# Mutating an antibody Fv against methylmalonyl-CoA epimerase

The target is a methylmalonyl-CoA epimerase from an Eisenbacteria bacterium, an enzyme that interconverts the two epimers of methylmalonyl-CoA. The site combines a helical stretch, a strand histidine and neighbouring loops. All structures and binding effects described here are computational predictions, with no experimental measurement behind them.

Target sequence: MSGSAGRESDGAIHGIAHVAIAVRDADAVAERFVAAFSAVRGGEEALDGGALRVLFLHLGPLTLELLEPRSPDHTVARFLAARGPGLHHVSLEVDDVAKALARARAAGVEAVDPEPRTGAHGSRVAFLHPQSLFGVLVELCQSENG

Starting Fv: VH: QVQLVQSGAEVKKPGSSVKVSCKASGGTSFKDFSSWVRQAPGQGLEWMGSILPVYDITNYAQKFQGRVTITADESTSTAYMELSSLRSEDTAVYYCARTNVFGRSHWGQGTLVTVSS VL: DIQMTQSPSSVSASVGDRVTITCRASQGVLKMLNWYQQKPGKAPKLLIYAADKLESGVPSRFSGSGSGTDFTLTISSLQPEDFATYYCQQLNSKNTFGQGTKVEIK

Co-folded model of the target and the binder:
């Protein structure tokens, strides 16, 4: 039975792509998570012109992104200044980020990103404004098919 | 309690800009939104925009997009609103408000901005 | 932008009267709606947040109800200090206000 065939073009959510954590020292945090939880390092990526270091950790199927700003002007640096280290955003895996964004807007959720943009590992992403999500920063993420 | 104190009244010429400040004190949270609302003489309340400083996210009413800039300095608990290309119809009282994630808000005393030639 | 329509635009009432003000949103805003009281020359004062929660220090004669698109502010027994203008505001997207309801002495 093809019970999901009618929904594949709707921007459906397929789970959590990652949970992002703002940190001052990604290597120290990674070392602790490896030791305490058997996390596995999944490499790293420089984003935002080198202003943001992203270190990947895997906890089974869950990906954690450790966000370490390399510039005091980066938004994650402002996050750290405002509240210290902590959970930054939840990313939802979607089959079509443009359609998922349109559906969120139709439900009254304002977008931070008016159009999807390129994220880590060639993904397409869009952030939703936290105002109508009770202060939770949510990212919609469409993986590059690989 | 949270208190918001705004900068003083200003008289401006058409075509200029104004920057109003709003300093918060008391039990504020890093999760609060800072918003700007204006009221022209005899008119209702008009939302201009907001900032969520923890994520450095702004949102502006379409009417003011391109003319308004809202910023915040959380080290001093101060929000700013700058409105450019002023016209006579921008004469209004400008309020700041600080709102938590549940919608509870506190308001500044208001700042009269008068735009006249 | 979400449009908020208040009714009525004004109410002429006596002390002791029950006053009801309604607010309708052009699209759903859940319970993300505030009610404010404003007196001339003063900043708005929060009465109700999250559609039905009474702000600290606000008399219990004020109550709010509603969800989605239709909201009501009720003053159960009007007092002399309640003659003012009342505004609703949605906080779901771009925080728009209703046009206001002036409550006047009959």
């Amino acid at each position: 039975m093809s019970g999901s065939a009618g929904r594949e073009s709707d921007g459906a959510i397929h789970g959590i792509a990652h949970v992002a954590i703002a940190v001052r020292d990604a290597d120290a945090v990674a070392e602790r998570f490896v030791a305490a939880f058997s996390a596995v390092r999944g490499g790293e990526e420089a984003l935002d012109g080198g202003a943001l270091r992203v270190l990947f950790l895997h906890l089974g199927p869950l990906t954690l992104e450790l966000l370490e700003p390399r510039s005091p002007d980066h938004t994650v640096a402002r996050f750290l200044a405002a509240r210290g280290p902590g959970l930054h955003h939840v990313s939802l895996e979607v089959d079509d980020v443009a359609k998922a964004l349109a559906r969120a807007r139709a439900a009254g959720v304002e977008a931070v990103d008016p159009e999807p943009r390129t994220g880590a590992h060639g993904s397409r992403v869009a952030f939703l404004h936290p105002q109508s999500l009770f202060g939770v920063l949510v990212e919609l993420c469409q993986s590059e098919n690989g | 309690q949270v208190q918001l104190v705004q900068s003083g009244a200003e008289v401006k010429k058409p075509g200029s800009s104004v920057k109003v400040s709003c300093k918060a004190s008391g039990g504020t949270s890093f999760k609060d939104f800072s918003s700007w609302v204006r009221q022209a003489p005899g008119q209702g309340l008009e939302w201009m925009g907001s900032i969520l400083p923890v994520y450095d996210i702004t949102n502006y009413a379409q009417k003011f997009q391109g003319r308004v800039t809202i910023t915040a300095d959380e080290s001093t608990s101060t929000a700013y609103m700058e409105l450019s290309s002023l016209r006579s119809e921008d004469t209004a009282v400008y309020y700041c408000a600080r709102t938590n994630v549940f919608g509870r808000s506190h308001w500044g005393q208001g700042t009269l901005v008068t735009v006249s030639s | 932008d979400i449009q908020m329509t208040q009714s009525p635009s004004s109410v002429s009432a006596s002390v002791g009267d029950r006053v009801t003000i309604t607010c309708r949103a052009s699209q759903g805003v859940l319970k993300m709606l505030n009610w404010y009281q404003q007196k001339p020359g003063k900043a708005p004062k929060l009465l109700i947040y999250a559609a039905d929660k009474l702000e600290s220090g606000v008399p219990s004669r004020f109550s709010g109800s509603g969800s989605g698109t239709d909201f009501t502010l009720t003053i159960s027994s009007l007092q002399p200090e309640d003659f003012a203008t009342y505004y609703c505001q949605q906080l779901n997207s771009k925080n728009t206000f209703g046009q206001g309801t002036k409550v006047e002495i009959k």

Numbering is sequential along each chain. Binder residues are labelled VH or VL, and all others belong to the target.

At the start, CDR-H2 lies against target Thr75, Arg78, Phe79 and Arg83 on the helical side and reaches His88 and Pro130. CDR-L3 hydrogen-bonds to the loop residues Gly108, Glu110 and Gln131. Each round mutates the working design, the best found so far, and is compared with it.

## Round 1: VL Leu91Trp/Ser93Arg

In this model, VL Leu91Trp/Ser93Arg appears to leave the Fv no better or worse at binding. VL Trp91 keeps the hydrogen bond to target Gln131, which uses the binder's backbone. VL Arg93 trades the serine's hydrogen bond to target Glu110 for one to the Arg105 backbone, and packs against Gly108 and Glu110. VL Lys94 gains a backbone bond to Gln131, while VL Asn92 loses its bond to Gly108. Gains and losses may cancel, and the starting Fv remains the working design.

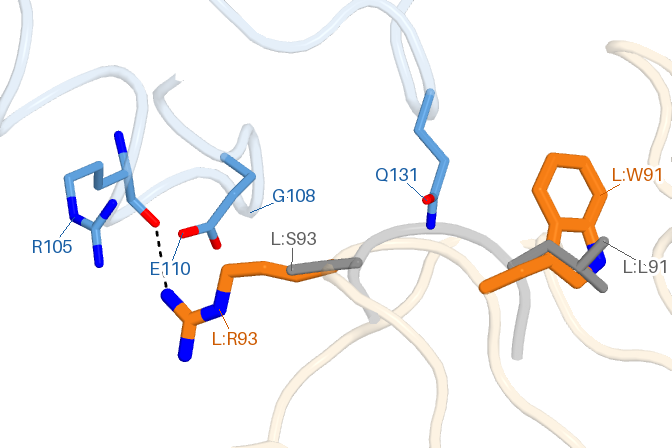
VL Leu91Trp/Ser93Arg near target Arg105, Gly108, Glu110 and Gln131, with old side chains in gray, new ones in orange and target residues in blue. Dashes in these pictures mark polar contacts in a single prediction; the text goes by what most predictions agree on, which may be fewer bonds.

## Round 2: VH Asp56Leu/VL Asn95His

The predicted affinity of the VH Asp56Leu/VL Asn95His variant falls sharply, and no reliable complex emerges. VH Asp56 had packed against target Thr75 and formed a salt bridge with Arg78, which leucine cannot reproduce. VL Asn95 had hydrogen-bonded to target Gln131. Either change could be responsible, and neither is kept.

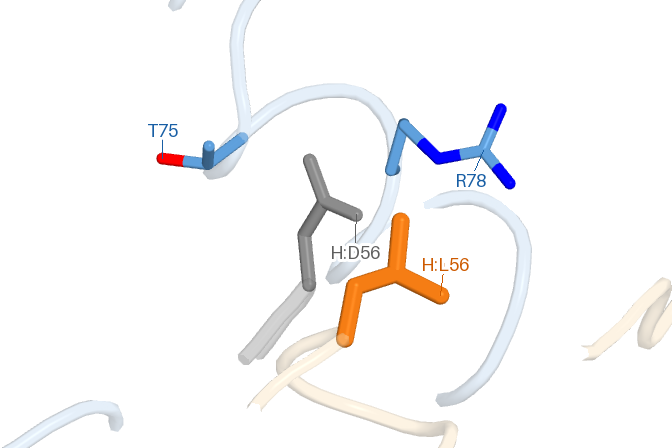
VH Asp56Leu beside target Thr75 and Arg78.

## Round 3: VH Phe30Arg/VL Leu91Arg

Following VH Phe30Arg/VL Leu91Arg, the modelled complex shows impaired binding. VH Phe30 had rested on target Arg83, whereas the arginine packs against Ala82 and bonds to its backbone. VL Arg91 preserves the backbone bond to target Gln131. Elsewhere, VH Lys31 comes close to the similarly charged Arg83, and VH Tyr55 loses contact with target Pro130. Repulsion and lost packing probably outweigh the new bond, and the pair is dropped.

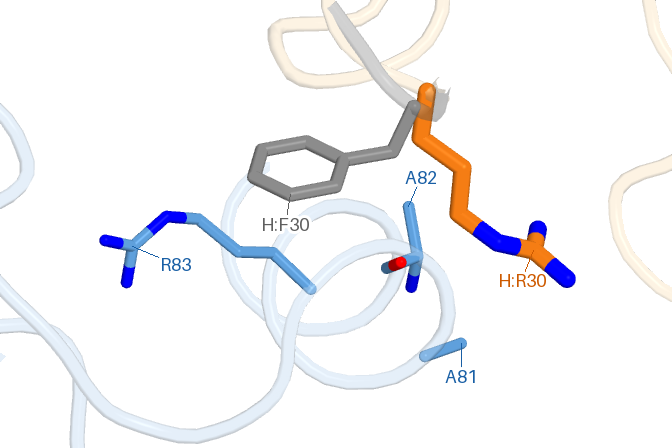
VH Phe30Arg beside target Ala81, Ala82 and Arg83.

## Round 4: VH Val54Thr/Asp56Ser

With VH Val54Thr/Asp56Ser in place, the Fv is expected to bind less well. VH Thr54 still packs against target Phe79 and Arg83, but puts a hydroxyl where valine offered a methyl group. VH Ser56 touches target Thr75 and gives up both the packing and the salt bridge with Arg78. The cost could lie in either the added polarity or the lost charge pair. The working design stands.

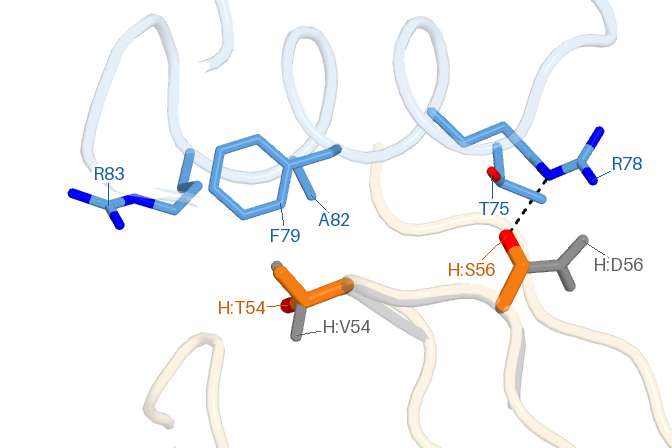
VH Val54Thr/Asp56Ser with target Thr75, Arg78, Phe79, Ala82 and Arg83.

## Round 5: VH Tyr55Trp/VL Asn92Glu

The VH Tyr55Trp/VL Asn92Glu variant is predicted to engage the target far worse than the working design. Like tyrosine, VH Trp55 packs against target Phe79, His88, Pro130 and Leu137 and bonds to the His88 backbone. VL Glu92 lies against target Gly108 and Ser132 but loses the bond to the Gly108 backbone, perhaps because a carboxylate cannot donate to a carbonyl. VH Leu52 picks up target His129, and VL Met32 leaves Ser132. These modest shifts do not explain so large a decline. Both mutations are discarded.

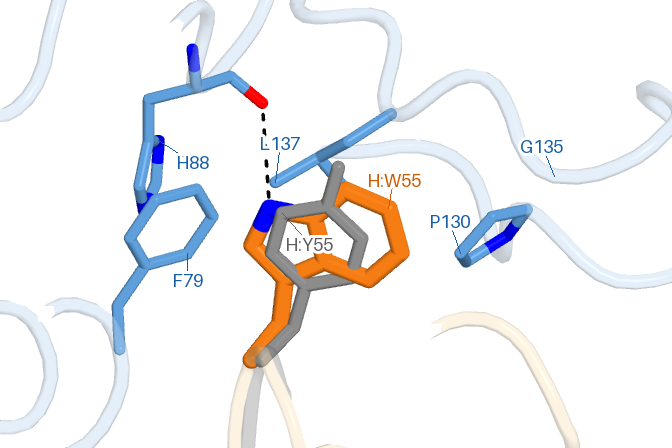
VH Tyr55Trp among target Phe79, His88, Pro130, Gly135 and Leu137.

## Round 6: VH Tyr55Ser/Val101Ile

When VH Tyr55Ser/Val101Ile is introduced, the computed complex is much weaker, with no dependable binding geometry. Serine is too short to replace a ring that spans target Phe79, His88, Pro130 and Leu137. VH Val101, in CDR-H3, had only grazed target Phe134 and Gly135, so losing the tyrosine seems the likelier cause. Neither mutation is retained.

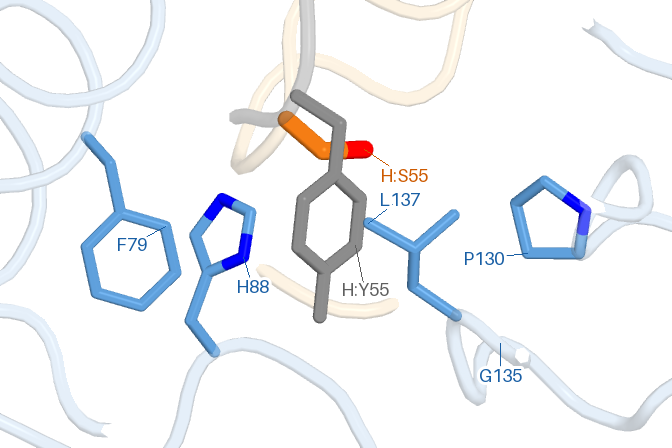
VH Tyr55Ser among target Phe79, His88, Pro130, Gly135 and Leu137.

## Round 7: VH Phe30Tyr/VL Asn95His

In this model, VH Phe30Tyr/VL Asn95His appears to make the Fv a much poorer binder. VH Tyr30 keeps the packing on target Arg83 and adds a hydrogen bond to it. VL His95, however, only brushes target Gln131, to which the asparagine had bonded. VL Leu91 also loses its backbone bond to Gln131, although VL Asn92 gains one to target Ser132. Both variants carrying VL His95 fare badly, which suggests, without isolating it, that histidine disturbs the bonding around Gln131. The pair is set aside.

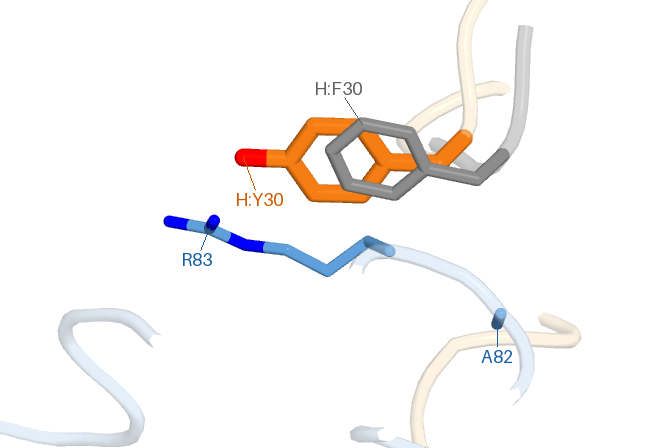
VH Phe30Tyr beside target Ala82 and Arg83.

## Round 8: VH Leu52Lys/VL Leu91Asp

The computed affinity of the VH Leu52Lys/VL Leu91Asp variant decreases. VH Lys52 still packs on target Pro130, and VL Asp91 keeps the backbone bond to Gln131. VH Phe102 gains contact with target Phe134, while VH Ile57 loses Pro130. Both mutations replace leucine with a charged residue that finds no salt-bridge partner on the target, so the cost of shedding water may go unpaid. The working design is unchanged.

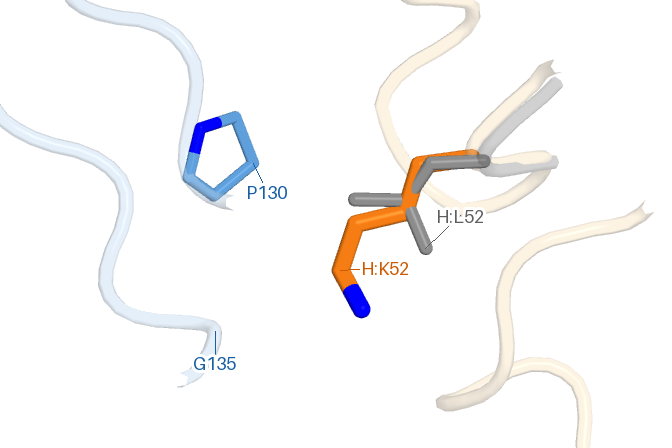
VH Leu52Lys near target Pro130 and Gly135.

## Round 9: VH Ser50Pro/VL Ser93Tyr

Following VH Ser50Pro/VL Ser93Tyr, predicted binding is severely impaired and the Fv cannot be placed with confidence. VH Ser50 had scarcely touched target Gln131, but proline could distort the strand leading into CDR-H2. VL Tyr93 puts a rigid ring where serine had bonded to target Glu110. The two effects cannot be separated, and neither mutation is kept.

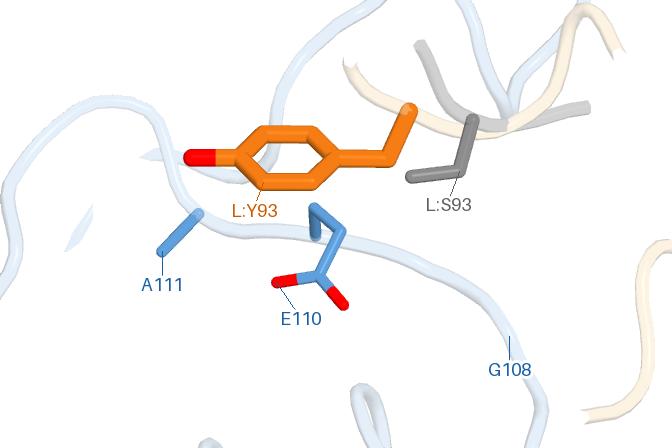
VL Ser93Tyr near target Gly108, Glu110 and Ala111.

## Round 10: VH Val54Tyr/VL Leu91Met

With VH Val54Tyr/VL Leu91Met in place, the Fv is expected to bind far worse, and its position on the target is uncertain. VH Val54 had sat against target Phe79 and Arg83, where tyrosine may be too large. The backbone bond from VL position 91 to target Gln131 survived three earlier substitutions there, making methionine the less likely cause. The pair is dropped.

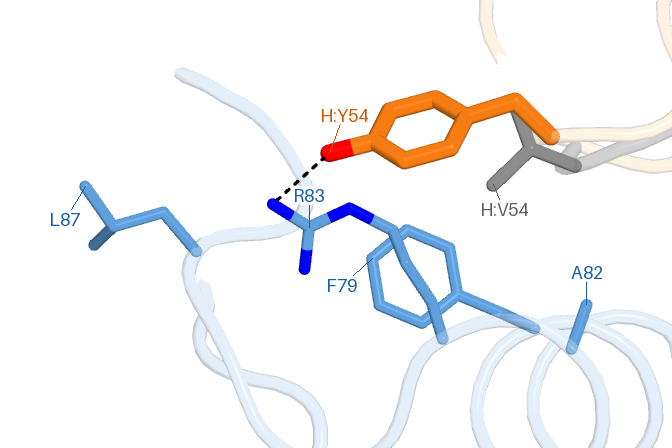
VH Val54Tyr near target Phe79, Ala82, Arg83 and Leu87.

## Round 11: VH Phe30Ser/Tyr55Asp

The VH Phe30Ser/Tyr55Asp variant is predicted to engage the target much less well than the working design, without a credible bound arrangement. It removes both the ring resting on target Arg83 and the ring lying among Phe79, His88, Pro130 and Leu137. Aspartate would also bring a charge into that largely nonpolar patch, which is probably costly. Neither change goes forward.

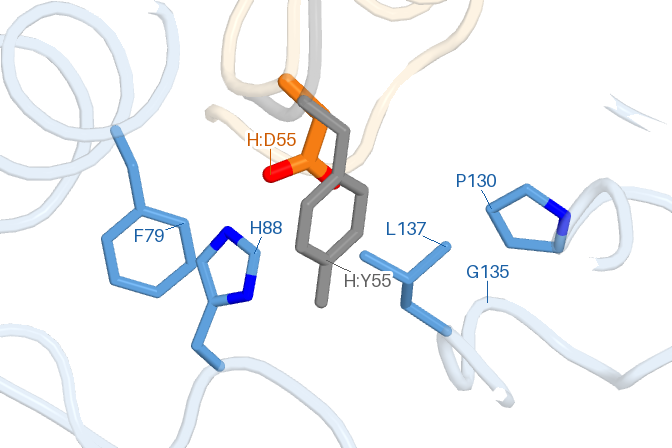
VH Tyr55Asp, laid onto the earlier design's pose, with target Phe79, His88, Pro130, Gly135 and Leu137.

## Round 12: VH Asp56Gly/Val101Ile

When VH Asp56Gly/Val101Ile is introduced, the modelled complex is about as tight as before. VH Gly56 loses the packing on target Thr75 and the salt bridge with Arg78, which it now barely reaches. VH Ile101, like valine, only skims target Phe134 and Gly135. The salt bridge therefore seems dispensable in this setting, and its loss alone may not explain rounds 2 and 4. Glycine's backbone freedom might compensate, though the contacts do not show this. The apparent tolerance of VH Ile101 also points to VH Ser55 as the problem in round 6. The working design stays.

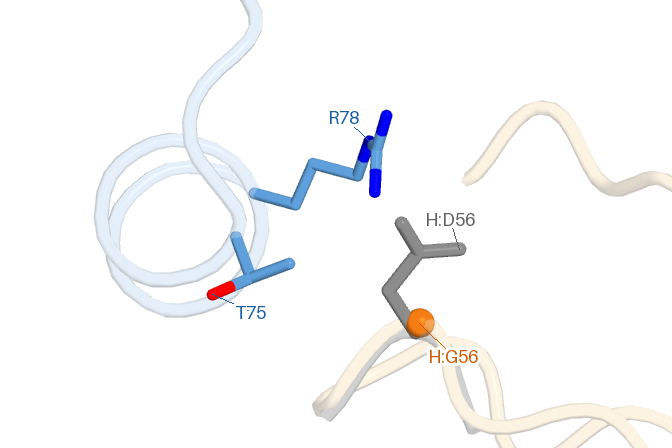
VH Asp56Gly beside target Thr75 and Arg78.

## Round 13: VH Phe102Asn/VL Met32Arg

In this model, VH Phe102Asn/VL Met32Arg appears to leave the Fv better at binding. VL Met32, in CDR-L1, had simply packed on target Ser132. Arginine keeps that contact, extends to Phe134 and hydrogen-bonds to the backbone of Gln131 and Ser132, as suits a long donor facing loop carbonyls. VL Asn92 also gains a backbone bond to Ser132. VH position 102 has no persistent target contact before or after, so the contacts point to the arginine, although it is not tested alone. This variant becomes the working design.

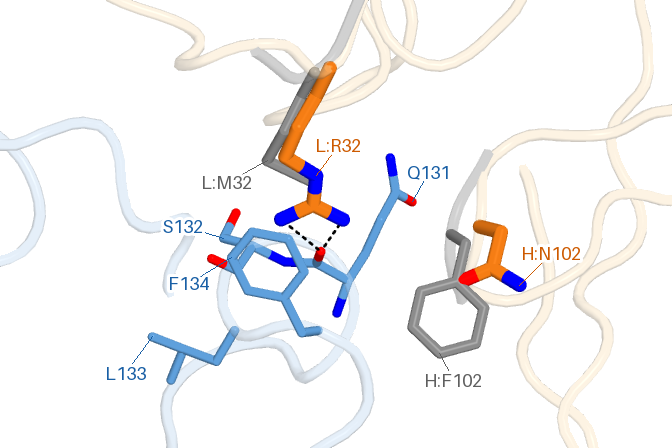
VL Met32Arg/VH Phe102Asn with target Gln131, Ser132, Leu133 and Phe134.

## Round 14: VL Leu91Phe/Ser93Ala

The predicted affinity of the VL Leu91Phe/Ser93Ala variant increases over that of the new working design. VL Phe91 maintains the backbone bond to target Gln131, and VL Ala93 packs on Glu110 in place of the serine's hydrogen bond. VL Lys94 gains a backbone bond to Gln131, while VL Arg32 loses its packing on target Ser132 and VL Asn92 its backbone bond to that residue. VL Lys94 gained the same bond in round 1 without net benefit, so it is not a sufficient explanation. The ring and the small alanine may together seat CDR-L3 better. Both are carried forward.

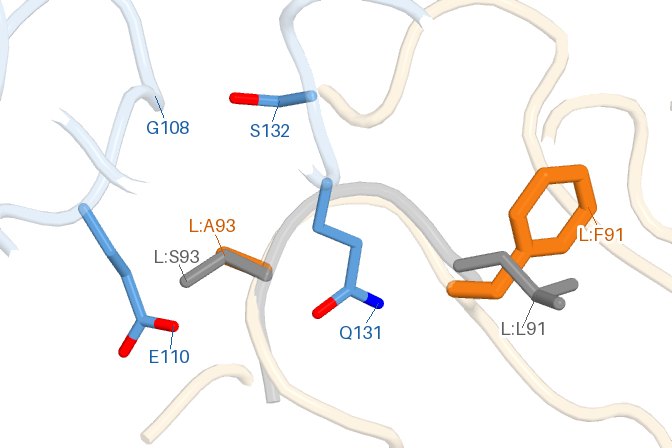
VL Leu91Phe/Ser93Ala with target Gly108, Glu110, Gln131 and Ser132.

## The resulting design

The best design combines VH Phe102Asn with VL Met32Arg/Leu91Phe/Ser93Ala. It is predicted to bind far better than the starting Fv, with a confidently modelled interface.

Final Fv: VH: QVQLVQSGAEVKKPGSSVKVSCKASGGTSFKDFSSWVRQAPGQGLEWMGSILPVYDITNYAQKFQGRVTITADESTSTAYMELSSLRSEDTAVYYCARTNVNGRSHWGQGTLVTVSS VL: DIQMTQSPSSVSASVGDRVTITCRASQGVLKRLNWYQQKPGKAPKLLIYAADKLESGVPSRFSGSGSGTDFTLTISSLQPEDFATYYCQQFNAKNTFGQGTKVEIK

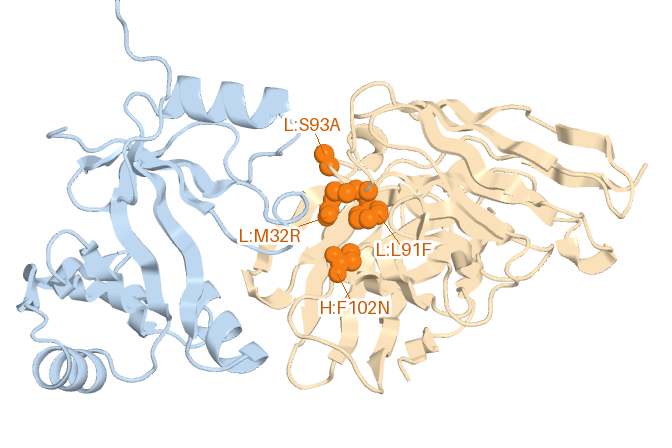
The whole final complex, with the target in pale blue, the binder in pale orange and side chains that differ from the start as orange spheres.

## What this target wants from a binder

Because mutations came in pairs, preferences at single positions are inferences. On VH, the predictions favor keeping Tyr55 among target Phe79, His88, Pro130 and Leu137. Compact nonpolar residues flank it: VH Val54 against target Phe79 and Arg83, and VH Leu52 and Ile57 against Pro130. Aromatic rings suit VH position 30, on target Arg83, and VH position 33, on His129 and Gln131. VH Asp56 pairs with target Arg78, although glycine appears tolerable.

On VL, the predictions favor hydrogen bonding to target Gln131, through VL Arg32, VL Asn95 and the backbone of VL Phe91 and Lys94. They also favor VL Asn92 bonded to the target Gly108 backbone, and a small VL Ala93 against Glu110.

They disfavor variants that replace VH Tyr55, even with tryptophan, enlarge VH Val54, or put proline at VH 50 or leucine or serine at VH 56. The same holds for histidine at VL 95, tyrosine at VL 93, and charges at VH 30, VH 52, VL 91 or VL 92.